# Designing a nanobody against a DUF2249 protein

A phenylalanine sits in a loop just past a helix on our target, a DUF2249 domain-containing protein from Tissierellia. This aromatic ring and two glutamates on the helix form the site facing our 118-residue nanobody. Every structure and outcome here is computed, with nothing measured at the bench.

Target: MSILQIDTCGYEINDINDVVLRTFDSLPVGEKMVLINDTDPSHVFNQLEEKRFGKFEWEYIEEGPDVWKVSLAKKYLNYI

Starting nanobody: QVQLQESGGGLVQAGGSLRLSCTTSGFISGINSISWFRQAPGEEREFVGRIRVASGDTRYADSVKGRFTISRDNAKNTFYLQMNSLKTEDTAVYYCAALLKIDGRGYWGQGTQVTVSS

Predicted starting complex, target first:
Amino acid sequence: MSILQIDTCGYEINDINDVVLRTFDSLPVGEKMVLINDTDPSHVFNQLEEKRFGKFEWEYIEEGPDVWKVSLAKKYLNYI
Amino acid sequence: QVQLQESGGGLVQAGGSLRLSCTTSGFISGINSISWFRQAPGEEREFVGRIRVASGDTRYADSVKGRFTISRDNAKNTFYLQMNSLKTEDTAVYYCAALLKIDGRGYWGQGTQVTVSS
Repeated sequence: MSILQIDTCGYEINDINDVVLRTFDSLPVGEKMVLINDTDPSHVFNQLEEKRFGKFEWEYIEEGPDVWKVSLAKKYLNYI
Repeated sequence: QVQLQESGGGLVQAGGSLRLSCTTSGFISGINSISWFRQAPGEEREFVGRIRVASGDTRYADSVKGRFTISRDNAKNTFYLQMNSLKTEDTAVYYCAALLKIDGRGYWGQGTQVTVSS
């Protein structure tokens, strides 16, 4: 089974956020995607934390300096 | 398991100040961040601000920057939301939430009502 990969290298931050959020929303629960960028995509983490709190798991696969890769998994709904 | 309990909500006049508390218990060593969200009637829950537990770094929604401050009591498992220069549009139920380091699971408090009167 291949994992969806999104290469955002060279994109502006707002464009990266938009593309990743839209792609994340299209993932089935329990599925993963790989985000690839030429700088630390921590701004995407912040967006997910703000807008999809508790619904994702974030794991760096590669931490630069030239290539950054993140495994982003869609998780279950939050419990209260 | 992580438990969160908000307190400190109430009725306050516009221009006033209020401090909310979020007391954490349970397996708190696994917490990545403590966030505050708010929800007004008929609206979606909106992000207010966050503190990263390890670093103390904070981030705020544009609508509250300069007016709200998140802080932590290092001696206790309590986080605060200091709300200054309150406006009527700040009226909402305020929730604290914890995001775990492992698995990214989120835990929510029960919420505390803040009502700002003109």

Numbering is sequential along each chain, with no antibody scheme. At the start, the nanobody's Ser35, Phe37, Ala97, Leu99 and Trp108 surround that ring, target Phe53. Its Ser33, Arg50 and Arg52 meet target Glu49, while its Phe47 and Arg59 meet target Glu50. Each variant is built on and compared with the baseline, the best design so far.

1. What does G106T do to predicted affinity? It falls sharply. Gly106, in the nanobody's CDR3 loop, grazes target Phe53, Gly54, Asn78 and Tyr79, and with threonine there the complex cannot be modelled reliably. The position may lack room for a side chain, or need glycine's backbone flexibility.

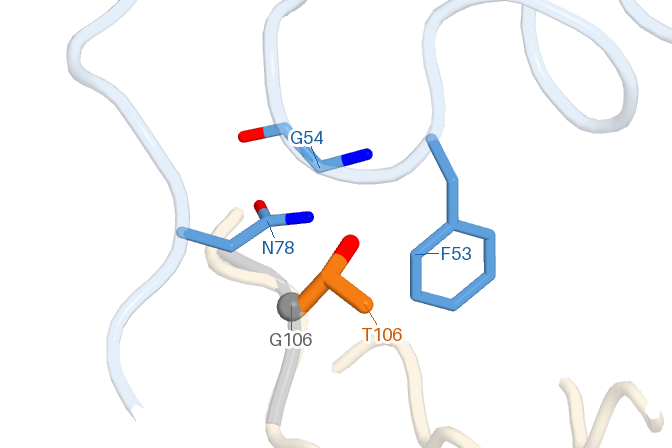
G106T overlaid on the earlier pose near target Phe53, Gly54 and Asn78, with the old residue gray, the new one orange and target residues blue. Only one of the repeated predictions is pictured each time, with dashes for its possible hydrogen bonds; the discussion ignores those that don't recur across predictions.

2. Would I regret ordering R105D? No, predicted binding improves. Arg105 in CDR3 rests against target Tyr79, whereas aspartate forms a salt bridge with target Lys75. A negative charge probably suits that lysine better than a positive one. The baseline now carries Asp105.

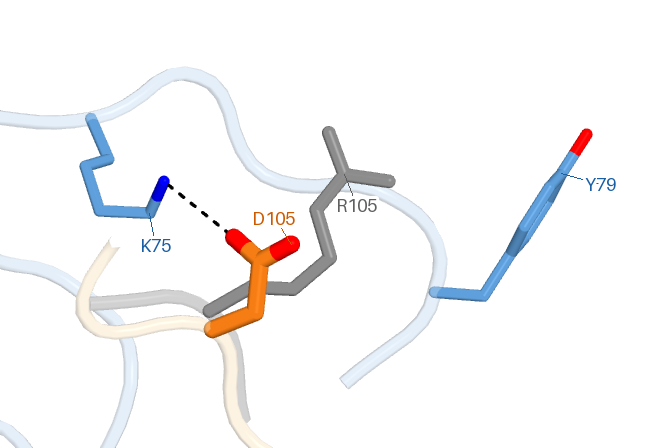
R105D with target Lys75 and Tyr79.

3. Is D103Y beneficial, detrimental or neutral? Detrimental, by prediction. Both residues hydrogen-bond to target Lys75 through the CDR3 backbone, so the contacts don't explain the drop.

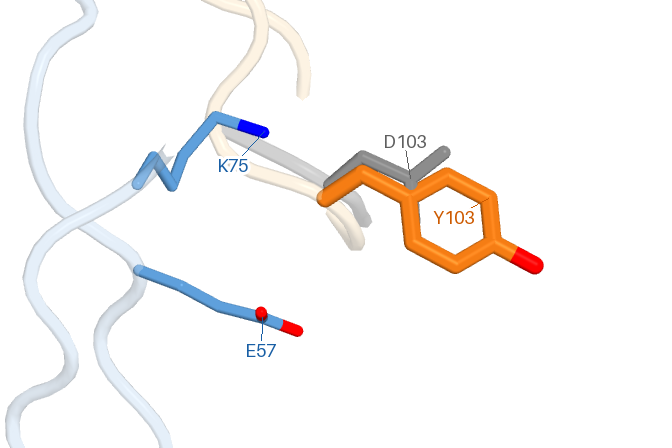
D103Y with target Glu57 and Lys75.

4. Where does L99P land relative to the baseline? Far below it in predicted binding. Leu99 in CDR3 lies against target Glu49 and Phe53, and the proline variant finds no convincing fit. Proline shortens the hydrophobic reach and constrains the backbone, and either could be responsible.

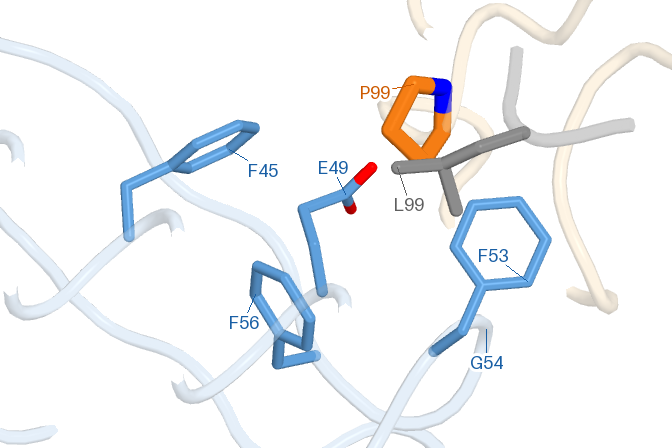
L99P with target Phe45, Glu49, Phe53, Gly54 and Phe56.

5. Does combining S33H and A98F raise predicted binding? No, it lowers it greatly. Ser33 in CDR1 hydrogen-bonds to target Glu49, and Ala98 in CDR3 brushes target Phe53. With two rings replacing these small side chains, the nanobody's placement becomes uncertain. Crowding is plausible, but neither change can be singled out.

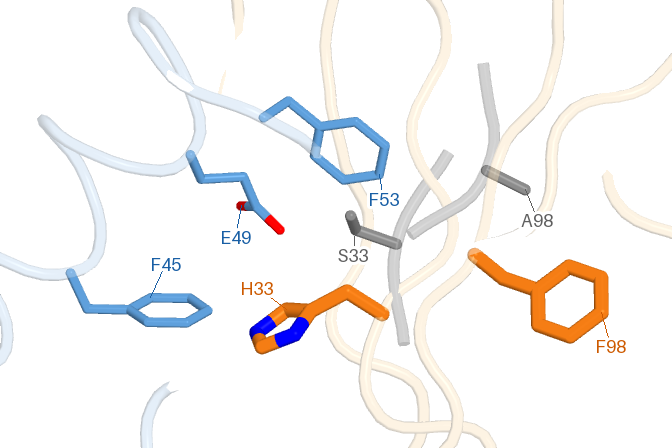
S33H and A98F with target Phe45, Glu49 and Phe53.

6. How does predicted affinity respond to R50K with G104L? It rises. In CDR2, Lys50 keeps arginine's hydrogen bond to target Asn46 and salt bridge to Glu49, and adds a bridge to Glu50. In CDR3, where glycine only skims the target, Leu104 nestles against target Phe45, Phe56, Glu57 and Trp58, and its backbone bonds to Lys75. Either the extra charge pairing or the covering of an aromatic patch could help. Both changes carry forward.

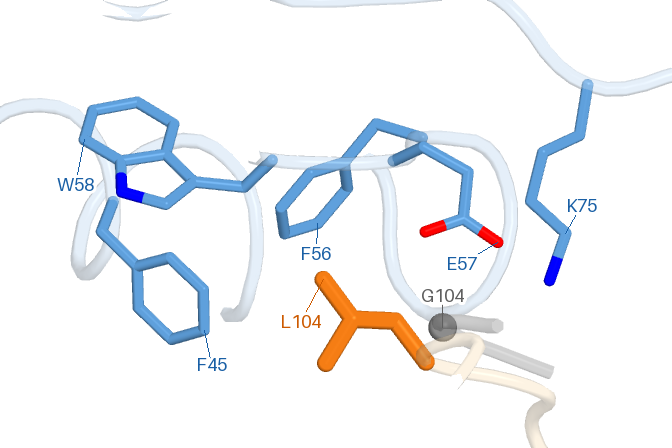
G104L with target Phe45, Phe56, Glu57, Trp58 and Lys75.

7. Is D103E an order I'd regret? Not really; predicted binding is about the same. Glutamate keeps the backbone bond to target Lys75 but brings its negative charge near target Glu57. Two hydrogen bonds also disappear at little apparent cost, from nanobody Arg52 to target Asn46 and from nanobody Leu104 to target Lys75. The baseline keeps Asp103.

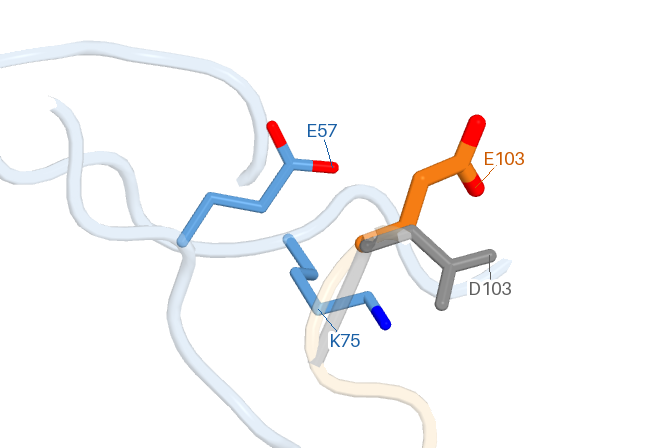
D103E with target Glu57 and Lys75.

8. Does A98W help, hurt or make no difference? It is predicted to hurt badly. Nanobody Ala98 hardly reaches target Phe53, yet tryptophan leaves no trustworthy model of the complex. So large a ring may disturb the base of CDR3, where the neighbouring Ala97 and Leu99 both meet that phenylalanine.

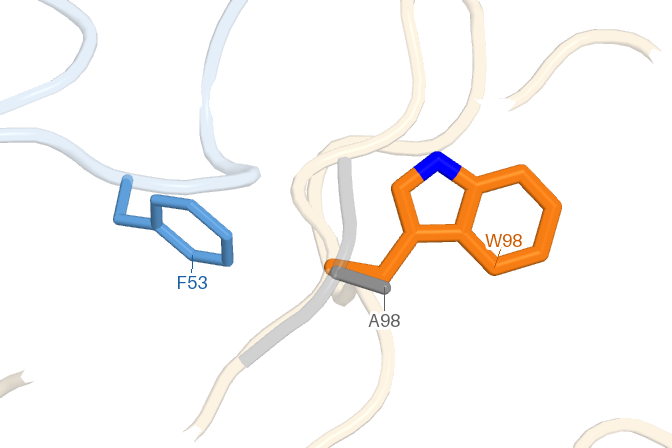
A98W overlaid on the earlier pose beside target Phe53.

9. Where does S35W rank against the baseline? The prediction puts it far below. Ser35 in CDR1 has only glancing contact with target Phe53 in this baseline, and the variant has no dependable binding position. Tryptophan probably takes up space that the target's ring needs.

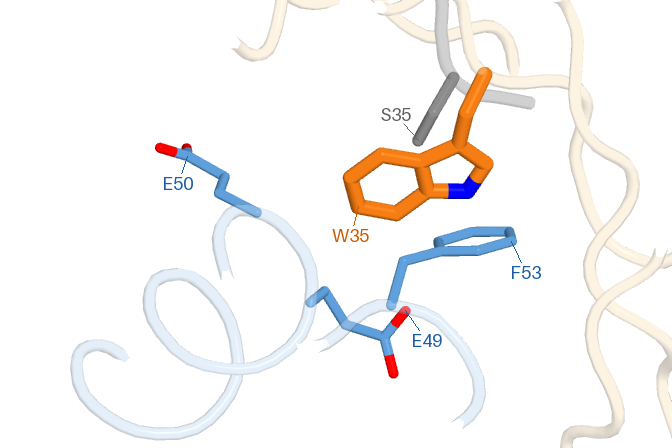
S35W with target Glu49, Glu50 and Phe53.

10. Does I102R strengthen predicted binding? It does. Ile102 in CDR3 just reaches target Glu57, and arginine makes no consistent contact, so no direct interaction explains the gain. Longer-range attraction to an acidic site is one possibility. Arg102 joins the baseline.

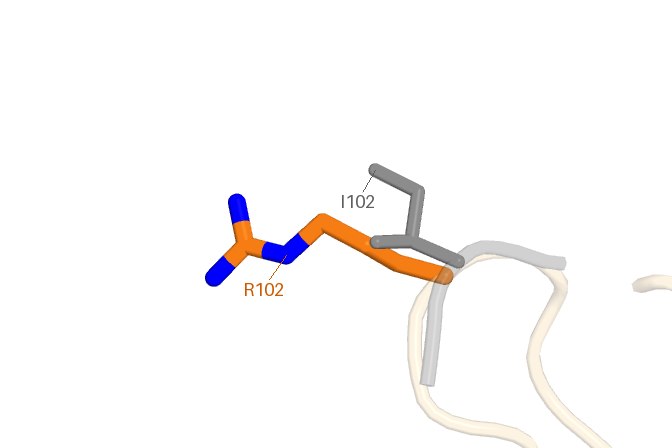
I102R, with no target residue close enough to draw.

11. What happens to predicted affinity with L104T and Y107F? It falls. Nanobody Thr104 still touches target Phe45 and Phe56 and gains a hydrogen bond to the Phe56 backbone, but loses leucine's contacts with Glu57, Trp58 and Lys75. Either ring at CDR3 position 107 only grazes target Phe53, while nanobody Lys50 gains packing against target Glu50. Reduced coverage at 104 may be the cost, though the two changes aren't separated.

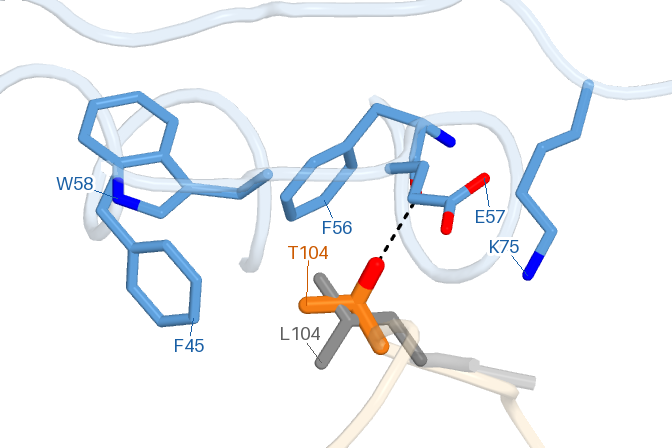
L104T with target Phe45, Phe56, Glu57, Trp58 and Lys75.

12. Would I be sorry to order S33D? Probably; predicted binding gets much worse. Nanobody Ser33 hydrogen-bonds to target Glu49, and with aspartate no credible complex emerges. Replacing a hydroxyl with an acid likely turns that attraction into repulsion.

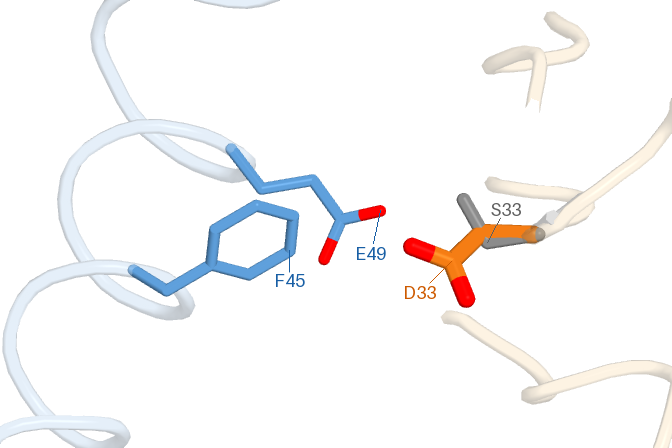
S33D overlaid on the earlier pose near target Phe45 and Glu49.

13. Is D103R with G106I a gain, a loss or a draw? A large predicted loss. Nanobody Asp103 bonds through its backbone to target Lys75 and sits near the like-charged Glu57, while nanobody Gly106 skims target Phe53 and Gly54. The variant cannot be placed with any certainty. The G106T result makes isoleucine the likelier culprit, without proving it.

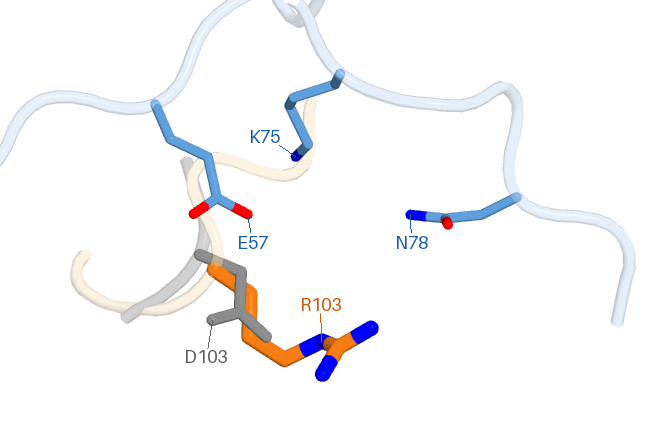
D103R overlaid on the earlier pose near target Glu57, Lys75 and Asn78.

14. Where do S33H and L99K together leave the design? Far below the baseline in predicted binding. They alter both the serine that bonds to target Glu49 and the leucine that lies against target Glu49 and Phe53, and no reliable arrangement results. Histidine may be too bulky, or lysine's charge costly to bury beside an aromatic ring.

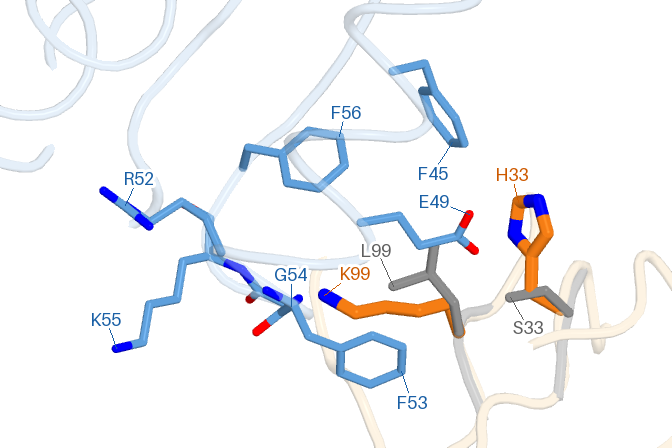
S33H and L99K overlaid on the earlier pose, with target residues including Phe45, Glu49, Phe53 and Phe56.

15. Does R52L raise predicted binding? It doesn't; it lowers it steeply. Arg52 in CDR2 hydrogen-bonds to target Asn46 and forms a salt bridge with Glu49. Leucine can do neither and finds no lasting contact. Nanobody Lys50 also loses its bridge to target Glu50, suggesting that these polar contacts work as a network.

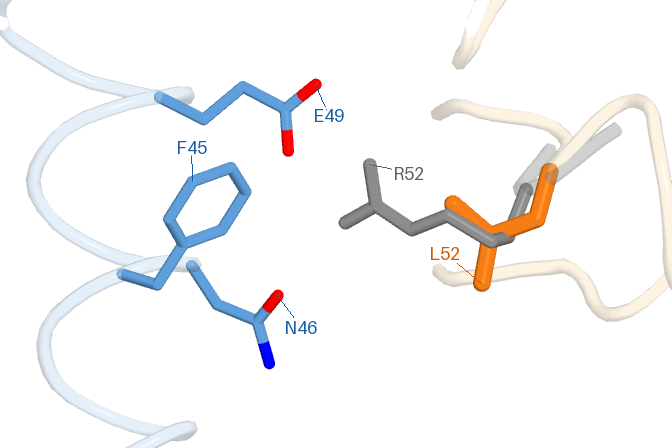
R52L with target Phe45, Asn46 and Glu49.

16. How does predicted affinity move with K50I and R59K? It plunges. In CDR2, Lys50 bonds to target Asn46 and bridges Glu49 and Glu50, while the nanobody's Arg59 lies along target Asn46 and pairs with Glu50. The variant's docking is left unresolved. Isoleucine removes a charge whereas lysine preserves one, so K50I is the stronger suspect, though neither is tested alone.

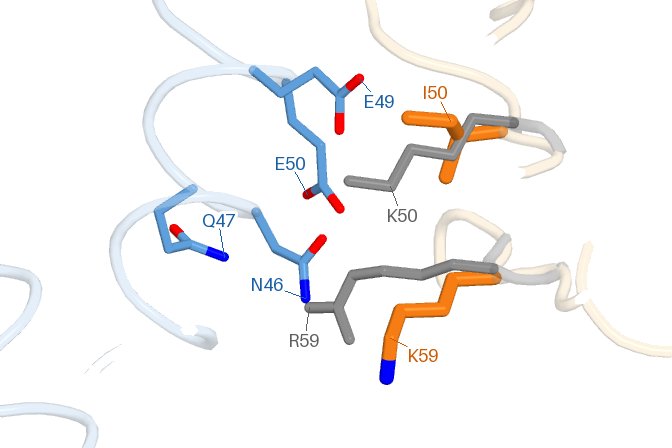
K50I and R59K overlaid on the earlier pose near target Asn46, Gln47, Glu49 and Glu50.

17. Would I regret ordering D103R with L104N? No, predicted binding improves. Nanobody Arg103 keeps the backbone bond to target Lys75 and replaces a like-charge encounter with a salt bridge to Glu57. Nanobody Asn104 gives up leucine's packing against target Phe45 and Trp58 and its bond to Lys75, but stays against Phe56 and Glu57 and hydrogen-bonds to the Trp58 backbone. The nanobody's Leu99 now reaches target Phe45, and its Lys50 rests against target Glu50. Charge matching is an appealing explanation, but the credit belongs to the pair, and both are kept.

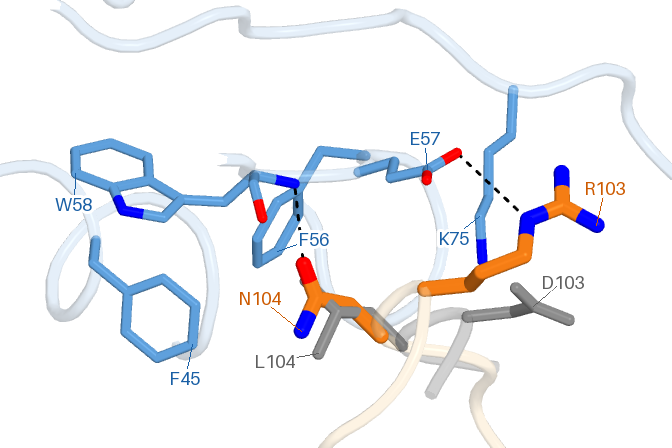
D103R and L104N with target Phe45, Phe56, Glu57, Trp58 and Lys75.

That variant is the best overall, carrying R50K, I102R, D103R, G104N and R105D relative to the start. Its predicted binding is far better than the starting nanobody's, and its interface is modelled with confidence.

Final nanobody: QVQLQESGGGLVQAGGSLRLSCTTSGFISGINSISWFRQAPGEEREFVGKIRVASGDTRYADSVKGRFTISRDNAKNTFYLQMNSLKTEDTAVYYCAALLKRRNDGYWGQGTQVTVSS

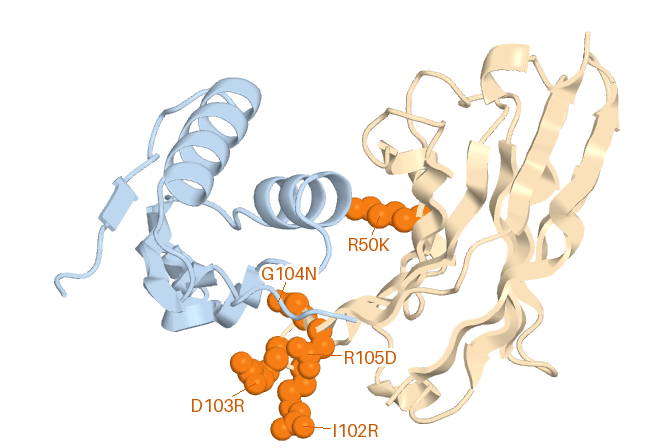
The final complex, with the target pale blue, the nanobody pale orange and side chains that differ from the start as orange spheres.

So what does this target want? Along its helix, the predictions favor positive charges and hydrogen-bond donors: nanobody Lys50, Arg52, Arg59 and Ser33 facing target Asn46, Glu49 and Glu50. Around target Phe53, they favor a hydrophobic cradle of nanobody Phe37, Ala97, Leu99 and Trp108.

In CDR3, they favor matching charges locally, with Asp105 opposite target Lys75 and Arg103 opposite target Glu57. Nanobody Arg102 also helps, without a clear partner. Leucine and asparagine at nanobody position 104 both fit against the target strand from Phe56 to Trp58, though each appears in an improvement only alongside another change.

The predictions disfavor acid at nanobody position 33, proline at 99, tyrosine at 103 and hydrophobic replacements for the CDR2 charges. They also favor keeping nanobody Ser35, Ala98 and Gly106 small: these residues have little contact with target Phe53, yet every variant that enlarges one fares far worse.